# Side-chain replacements in a minibinder against a DUF2147 protein

The target was a DUF2147 domain-containing protein from Marinilabiliaceae.

Target sequence: MKKYLLSFALLLFTLASFGQKNTRIIGTWLTQDGDSKVSISQDADGTFVGQIIWLKNPTEENGSHKLDKHNPDEDLQKRKIIGLNILERFTYNDDEGEWTNGTIYDPKSGNTYKCYMWFDGNPNKLQVKGYIGFSLIGKKVSWTRVVGDA

Starting binder: MSKEELLKKFLEDTKEFEKQLPEDSVLKKKLKKLLKLSKEDKEAALEIVEGMEKGKPDEINLFGDEDDDEENKENKELAKTLKFILEKVKSQ

Predicted complex (target, then binder):
């Protein structure tokens, strides 16, 4: 019995080591439109979050900061877009090789979508799909890892 | 018109539109899936389509640019179809 418990514990440790694959998403990512950089990190609870840390055009014509003005919650409309957490609560699904269960917020529309992310063999190109329902209304985009300027 | 009544008419017209599409149509498949969503997800879809009608961007952008991805083209067509249906429902 003890011999098998030790072997089972080693198996569980080996399965937990696959969680190191989940940190590949950590980094700074240039969005497909080239207009923003998103910093993806892992929260203390083990989930992944993404924050806008840079905008190509951070101000309006009058010099004021761009705000989250399309947010459906009027109390949140005065937030700056820089600093927004737009990716929230992602977990890594080792069986599918994807970060899932999370959401993406698009401040241009004020809409939040269910979302999953993955790599297609290039660790510097992150595939991101946002959707409603079972991928019924959605869009897939690619974000590019920012190297050296993280 | 109440929100509940709008949703009901929107779904009824969506179903009629879906019936008229060819059986092998990707758009037909997507409309069938929409009609099978939970009430909560159908309400969320209607709110997004209403935003498009009221001058919000009429397609999901998601920090993207213009591209020719087949799935994105199909989803764009779905969004335009749902917008058309909603406009028709409201014009009655």
């Amino acid at each position: 019995m003890k011999k098998y418990l030790l072997s089972f514990a080693l198996l569980l440790f080996t399965l937990a080591s696959f969680g190191q694959k989940n940190t590949r998403i950590i980094g700074t990512w240039l969005t497909q439109d080239g207009d923003s950089k998103v910093s993806i990190s892992q929260d203390a609870d083990g989930t992944f979050v993404g924050q806008i840390i840079w905008l190509k055009n951070p101000t309006e014509e009058n010099g004021s900061h761009k705000l989250d003005k399309h947010n459906p919650d009027e109390d949140l409309q005065k937030r700056k877009i820089i600093g927004l957490n737009i990716l929230e609560r992602f977990t890594y699904n080792d069986d599918e090789g994807e970060w899932t269960n999370g959401t993406i917020y698009d401040p241009k529309s004020g809409n939040t979508y269910k979302c999953y992310m993955w790599f297609d063999g290039n660790p510097n190109k992150l595939q991101v799909k946002g959707y409603i329902g079972f991928s019924l209304i959605g869009k897939k985009v690619s974000w590019t890892r920012v190297v050296g300027d993280a | 018109m109440s929100k509940e009544e709008l949703l009901k008419k929107f779904l009824e017209d969506t179903k009629e539109f879906e019936k008229q599409l060819p059986e092998d149509s990707v758009l037909k498949k997507k409309l069938k899936k929409l009609l099978k969503l939970s009430k909560e997800d159908k309400e969320a879809a209607l709110e997004i389509v209403e935003g498009m009608e009221k001058g919000k961007p009429d397609e999901i952008n998601l920090f993207g640019d213009e591209d020719d991805d087949e799935e994105n083209k199909e989803n764009k067509e779905l969004a335009k179809t749902l917008k058309f249906i909603l406009e028709k429902v409201k014009s009655q």

All structures and binding effects described here, however plausible, were computed rather than measured.

## p.Phe63Ala, p.Glu71Lys and p.Asn72Ser

The binder's loop residue Phe63 lay against target Thr31, Ile86, Ile104, Asp106, Pro107 and Trp143. In helix 4, Glu71 formed a salt bridge with target Lys129, and Asn72 contacted target Lys139 and Lys140. In simulations, the variant was predicted to bind less favorably than the starting design, which remained the incumbent. No reliable pose emerged. Removing the ring probably emptied a hydrophobic pocket, although the charge reversal may also have contributed.

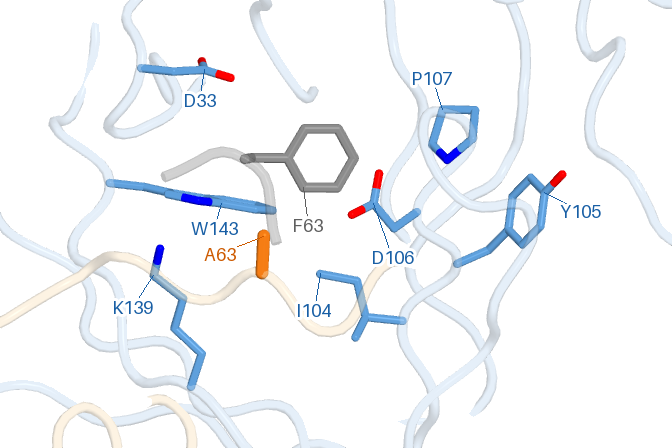
The p.Phe63Ala variant is laid onto the earlier pose near target Ile104, Pro107 and Trp143, with the old side chain gray, the new one orange and target residues blue. These views use one predicted model apiece and draw its polar contacts as dashes; the text goes by what most predictions agree on, which may be fewer bonds.

## p.Ser38Ala, p.Ala44Asn and p.Lys56Met

Binder Ser38 (helix 2) and Ala44 (helix 3) had no stable contacts, while Lys56, in the loop, hydrogen-bonded to the backbone of target Ser109. Following these replacements, predicted binding was greatly enhanced, and the variant became the incumbent. Met56 packed against target Asn111, Tyr113 and Ile132, with a backbone hydrogen bond to Tyr113. Asn44 hydrogen-bonded to target Lys114, and several helical residues now met target Phe134. Methionine plausibly suited its largely nonpolar neighbors better than lysine, but no replacement was isolated.

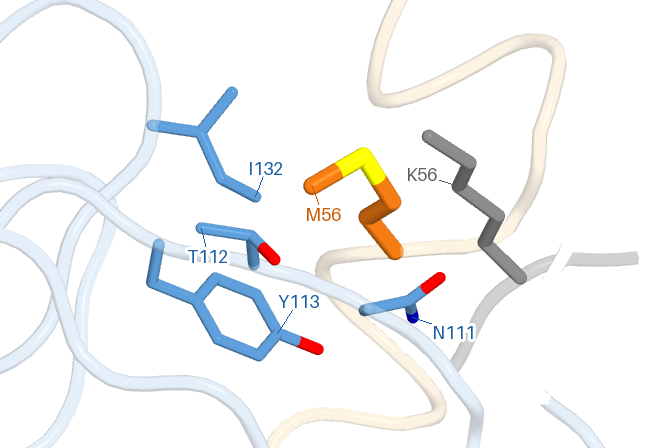
The p.Lys56Met replacement is shown near target Asn111, Tyr113 and Ile132, with the old binder laid onto the new pose.

## p.Ile60Glu and p.Leu62Asp

In the binder loop, Ile60 rested on target Tyr113, Gly138 and Lys139, and Leu62 on target Ile104, Tyr113, Gly130, Lys139 and Val141. Making both acidic sent predicted binding sharply down. Glu60 only grazed target Lys139. Asp62 hydrogen-bonded to target Ser109 and Tyr113 but lay near the like charge of Asp106. The new bonds apparently could not offset repulsion and lost hydrophobic packing.

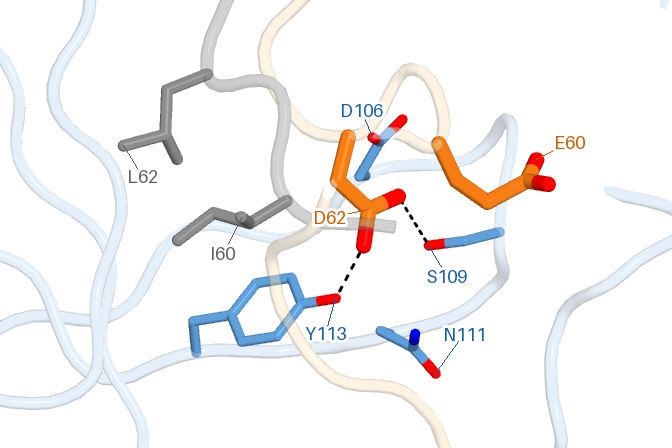
The p.Leu62Asp and p.Ile60Glu replacements are shown near target Asp106, Ser109 and Tyr113, with the old binder laid onto the new pose.

## p.Glu47Ser, p.Asp67Phe and p.Asn72His

Binder Glu47, in helix 3, paired with target Lys114, and the loop's Asp67 brushed target Gln32. Asn72 packed against target Lys139 and hydrogen-bonded to the Lys140 backbone. The variant was computed to bind less favorably than the incumbent. Ser47 lost the salt bridge, Phe67 found no steady partner, and His72 kept only the packing. Binder Asp69 also lost its bridge to target Lys140, suggesting that weaker polar pairing around the lysines was costly.

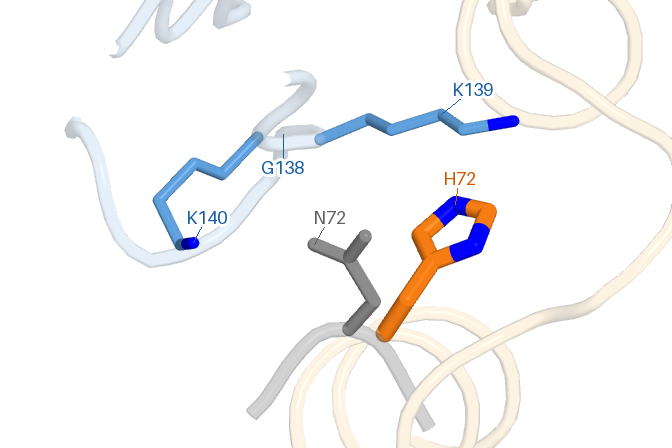
The p.Asn72His replacement is shown beside target Gly138, Lys139 and Lys140.

## p.Leu37Phe, p.Glu47Asp and p.Asn75Ile

Binder Leu37 (helix 2) packed against target Phe134, Glu47 bridged to target Lys114, and Asn75 (helix 4) skimmed target Lys129, Leu136 and Gly138. After these replacements, computed binding was greatly reduced. Phe37 still met target Phe134, and Ile75 gained packing on target Ile137 and Gly138. However, neither Asp47 nor binder Asn44 bonded to target Lys114, and Asp41 left target Phe134. The bulkier residues may have unsettled the helices.

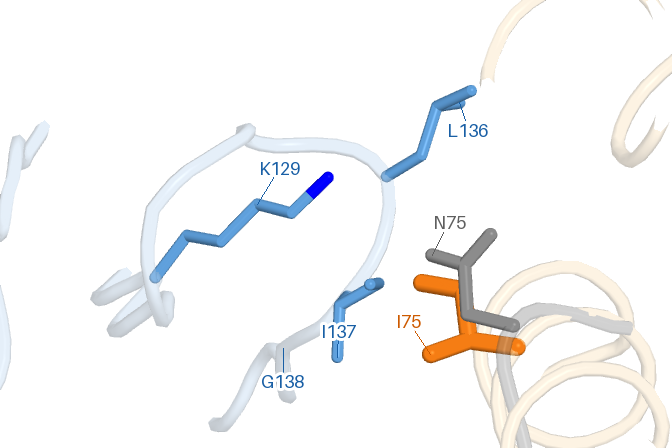
The p.Asn75Ile replacement is shown near target Lys129, Leu136, Ile137 and Gly138.

## p.Glu47Asp, p.Ile60Arg and p.Phe63Leu

These replacements affected the binder's Glu47 bridge to target Lys114, its Ile60 packing on target Tyr113, and its Phe63 ring in the pocket around target Trp143. Together they lowered predicted binding. Asp47 kept the bridge this time, showing that the shorter acid could reach. Arg60 and Leu63 made only glancing contacts, so the loop was the likelier cause, with leucine perhaps a poor substitute for a broad, flat ring.

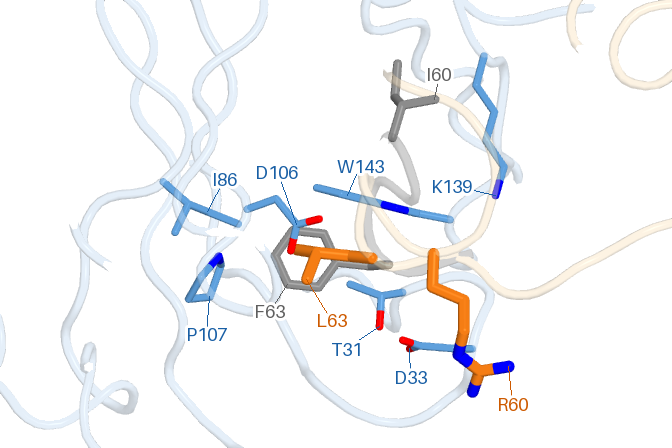
The p.Phe63Leu and p.Ile60Arg replacements are shown near target Thr31, Asp106, Lys139 and Trp143.

## p.Leu37Glu, p.Met56Glu and p.Glu59Lys

Binder Leu37 touched target Phe134, and Met56 lay against target Asn111, Tyr113 and Ile132. Glu59, in the loop, packed on target Ser109 and hydrogen-bonded to Asn111. In simulations, the variant was predicted to bind far less favorably than the incumbent. Glu37 stayed on target Phe134, but Glu56 barely reached target Asn111, and Lys59 had no lasting contact. Carboxylates are costly to strip of water, which probably disfavored them at these nonpolar sites.

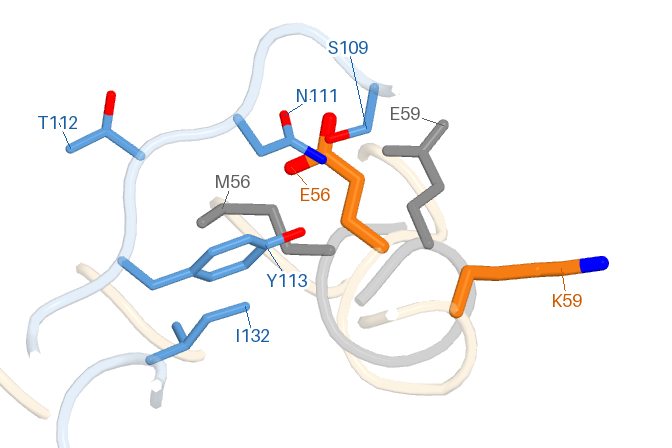
The p.Met56Glu and p.Glu59Lys replacements are shown near target Ser109, Asn111, Tyr113 and Ile132.

## p.Leu37Val, p.Asn44Arg and p.Met56Arg

Binder Leu37 and Asn44 both met target Phe134, Asn44 also bonded to target Lys114, and Met56 covered target Tyr113 and Ile132. Following the replacements, predicted binding was strongly reduced. Val37 kept its contact, but both arginines were left with marginal ones, and binder Pro57 came away from target Ile132. Since lysine, glutamate and arginine all lacked methionine's packing, position 56 appeared to disfavor either charge.

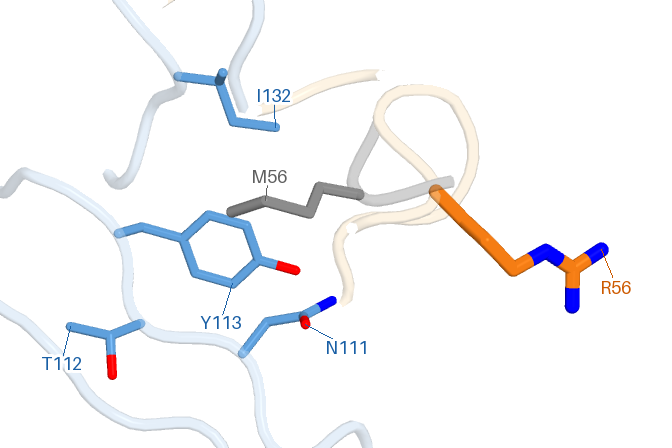
The p.Met56Arg replacement is shown near target Asn111, Tyr113 and Ile132.

## p.Leu34Phe and p.Ile48Val

Binder Leu34 (helix 2) packed against target Phe134 and Leu136, and Ile48 (helix 3) against target Phe134 and Ile137. With both replaced, predicted binding went up, and the variant became the incumbent. Phe34 packed on target Phe134 alone, while Val48 kept both partners. Binder Ala45 now reached target Phe134, Asn44 bonded to the target Gly133 backbone, and Asn75 met target Leu136, although Glu71 lost its salt bridge. Pairing a larger ring with a smaller neighbor may have improved the fit, but their contributions were not separated.

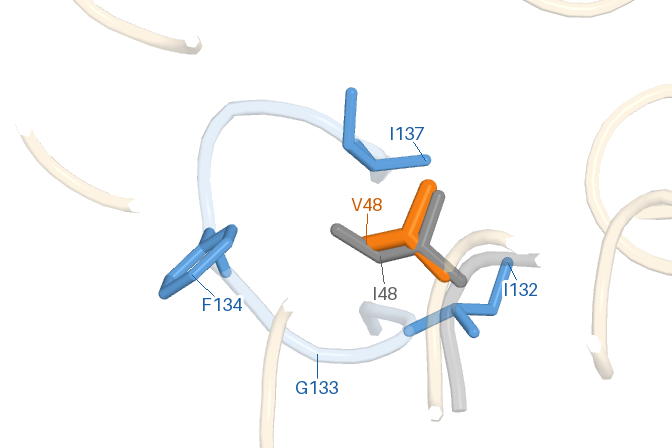
The p.Ile48Val replacement is shown near target Ile132, Gly133, Phe134 and Ile137.

## p.Ala45Trp, p.Glu47Ser and p.Phe63His

Binder Ala45 (helix 3) touched target Phe134, Glu47 paired with target Lys114, and Phe63 occupied its pocket. The variant was predicted to bind less favorably than the incumbent. Trp45 still met target Phe134, but Ser47 lost the bridge. His63 retained backbone hydrogen bonds to target Gln32 and Asp33, yet packed only on Thr31. A smaller, polar ring seemed insufficient for the pocket.

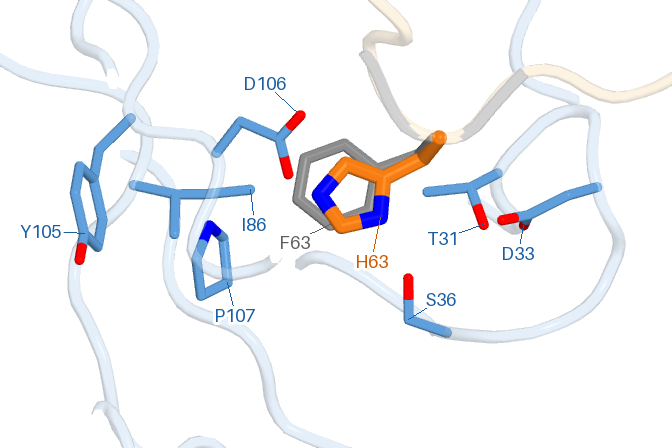
The p.Phe63His replacement is shown near target Thr31, Asp33, Ile86 and Pro107.

## p.Leu62Ser and p.Leu78Met

Binder Leu62 nestled among target Ile104, Tyr113 and Val141, and Leu78 (helix 4) lay on target Leu136 and Ile137. Following these replacements, computed binding was reduced. Ser62 merely brushed target Asp106, and Met78 kept only target Leu136. Binder Asp65 also left target Gln32 and approached the like charge of Asp33. Serine was probably too small and polar to anchor the loop.

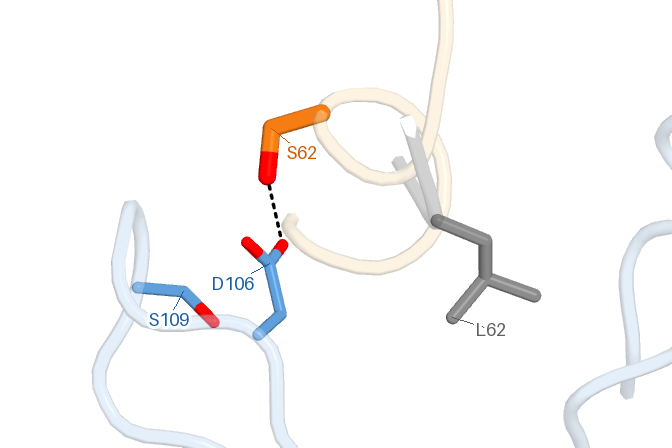
The p.Leu62Ser replacement is shown near target Asp106 and Ser109, with the old binder laid onto the new pose.

## p.Glu59Asp, p.Phe63Asp and p.Leu78Lys

Binder Glu59 bonded to target Asn111, Phe63 filled the pocket around target Trp143, and Leu78 covered target Leu136 and Ile137. Replacing all three drove predicted binding far down. No trustworthy pose was obtained, so contacts could not explain the result, though placing charges at two hydrophobic sites was a plausible cause.

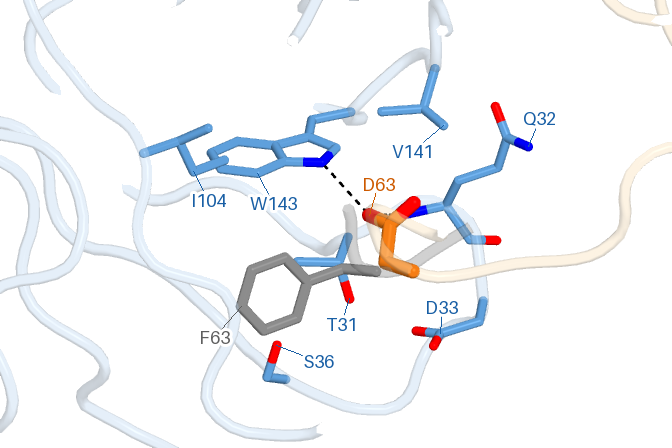
The p.Phe63Asp replacement is shown near target Thr31, Asp33, Ile104 and Trp143.

## p.Ala38Val, p.Leu62Val and p.Asp69Ala

Binder Ala38 grazed target Phe134, Leu62 packed widely around target Ile104 and Tyr113, and the loop's Asp69 paired with target Lys140. From simulations, the variant was expected to bind much less favorably than the incumbent. Val38 gained packing on target Phe134, but Ala69 lost the bridge. Val62 packed only on target Ile104, with a backbone hydrogen bond to Trp143. Position 62 appeared to need leucine's reach as well as its hydrophobicity.

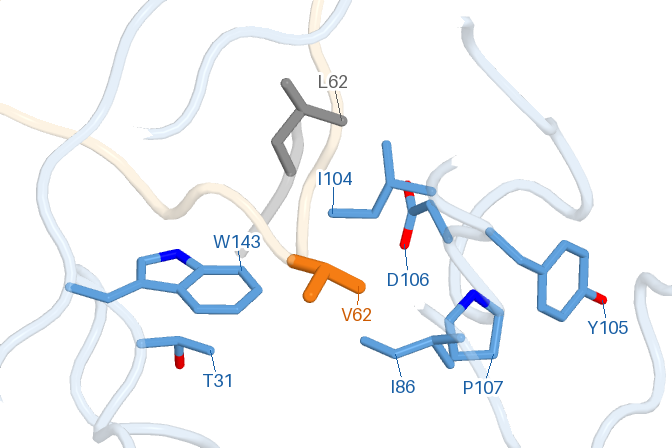
The p.Leu62Val replacement is shown near target Ile104, Asp106 and Trp143.

## p.Ala45Lys, p.Glu59Lys and p.Asp67Ile

Binder Ala45 rested on target Phe134, Glu59 contacted target Ser109 and Asn111, and Asp67 lightly touched target Gln32. After these replacements, predicted binding was greatly reduced. The pose was too uncertain to assign contacts. All three made the binder more positive, which may have suited this lysine-rich surface poorly.

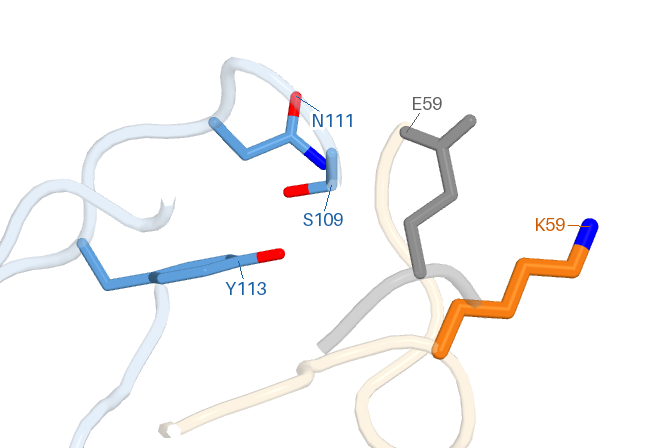
The p.Glu59Lys replacement is shown near target Ser109, Asn111 and Tyr113.

## p.Asn44Met, p.Ile60Glu and p.Phe63Arg

Binder Asn44 hydrogen-bonded to target Lys114 and Gly133, Ile60 lay on target Tyr113, and Phe63 sat in its pocket. Changing them together made computed binding fall steeply. Met44 kept its packing without the hydrogen bonds, Glu60 made only slight contacts, and Arg63 packed on just target Thr31 and Asp33. Binder Met56 also left target Tyr113, suggesting that the charges had dislodged much of the loop.

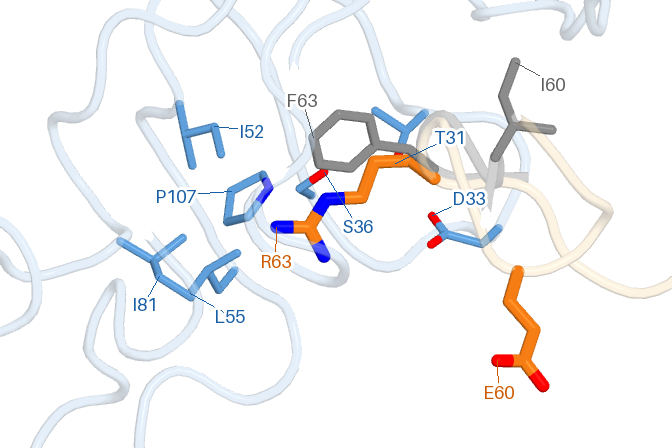
The p.Phe63Arg and p.Ile60Glu replacements are shown near target Thr31, Asp33, Ile52 and Pro107.

## p.Leu21Ala and p.Asn44Gly

Binder Leu21, in a loop, had no stable target contact, while Asn44 bonded to target Lys114 and Gly133 and packed on Phe134. The variant was predicted to bind about as favorably as the incumbent, which was retained. Ala21 stayed clear of the interface, and Gly44 only skimmed target Gly133 and Phe134. The Asn44 hydrogen bonds therefore seemed dispensable here, perhaps because water could replace them.

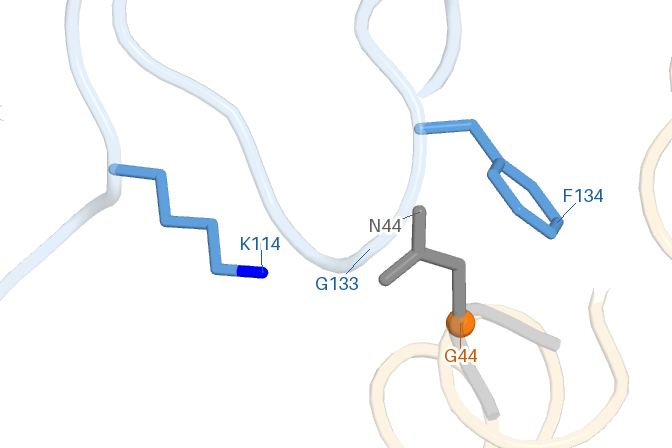
The p.Asn44Gly replacement is shown beside target Lys114, Gly133 and Phe134.

## The resulting design and the target's preferences

The best design carried p.Leu34Phe, p.Ser38Ala, p.Ala44Asn, p.Ile48Val and p.Lys56Met. Its interface was modelled with confidence, and it was predicted to bind far better than the starting design.

Final binder: MSKEELLKKFLEDTKEFEKQLPEDSVLKKKLKKFLKLAKEDKENALEVVEGMEKGMPDEINLFGDEDDDEENKENKELAKTLKFILEKVKSQ

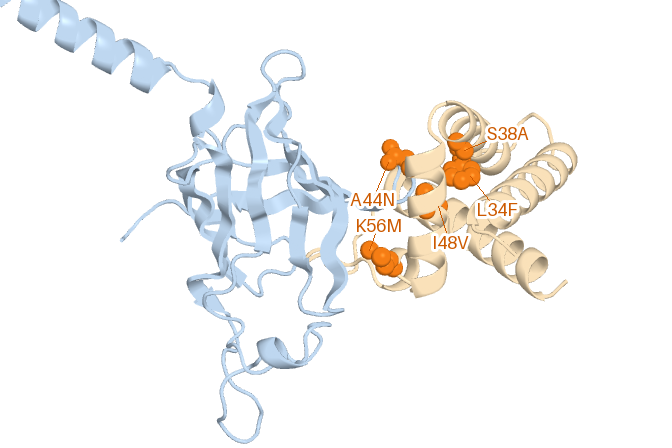
The final complex is shown with the target pale blue, the binder pale orange and the side chains that differ from the start as orange spheres.

Because replacements were always combined, preferences at single positions remained inferences. The predictions favored a binder loop with hydrophobic anchors: methionine at 56 against target Tyr113 and Ile132, isoleucine at 60 on Tyr113, leucine at 62 between Ile104 and Val141, and phenylalanine at 63 in the pocket around Ile86, Pro107 and Trp143. Every variant that replaced one of these anchors fared worse.

The predictions also favored nonpolar helical side chains around target Phe134, Leu136 and Ile137, supplied by binder Phe34, Leu37, Ala45, Val48 and Leu78. Among polar contacts, they supported acids at binder positions 47 and 69, facing target Lys114 and Lys140, and glutamate at 59 beside target Asn111, whereas position 44 tolerated glycine. They disfavored charged or shortened side chains at the loop anchors, loss of the acidic partners, and added positive charge near the target's lysines.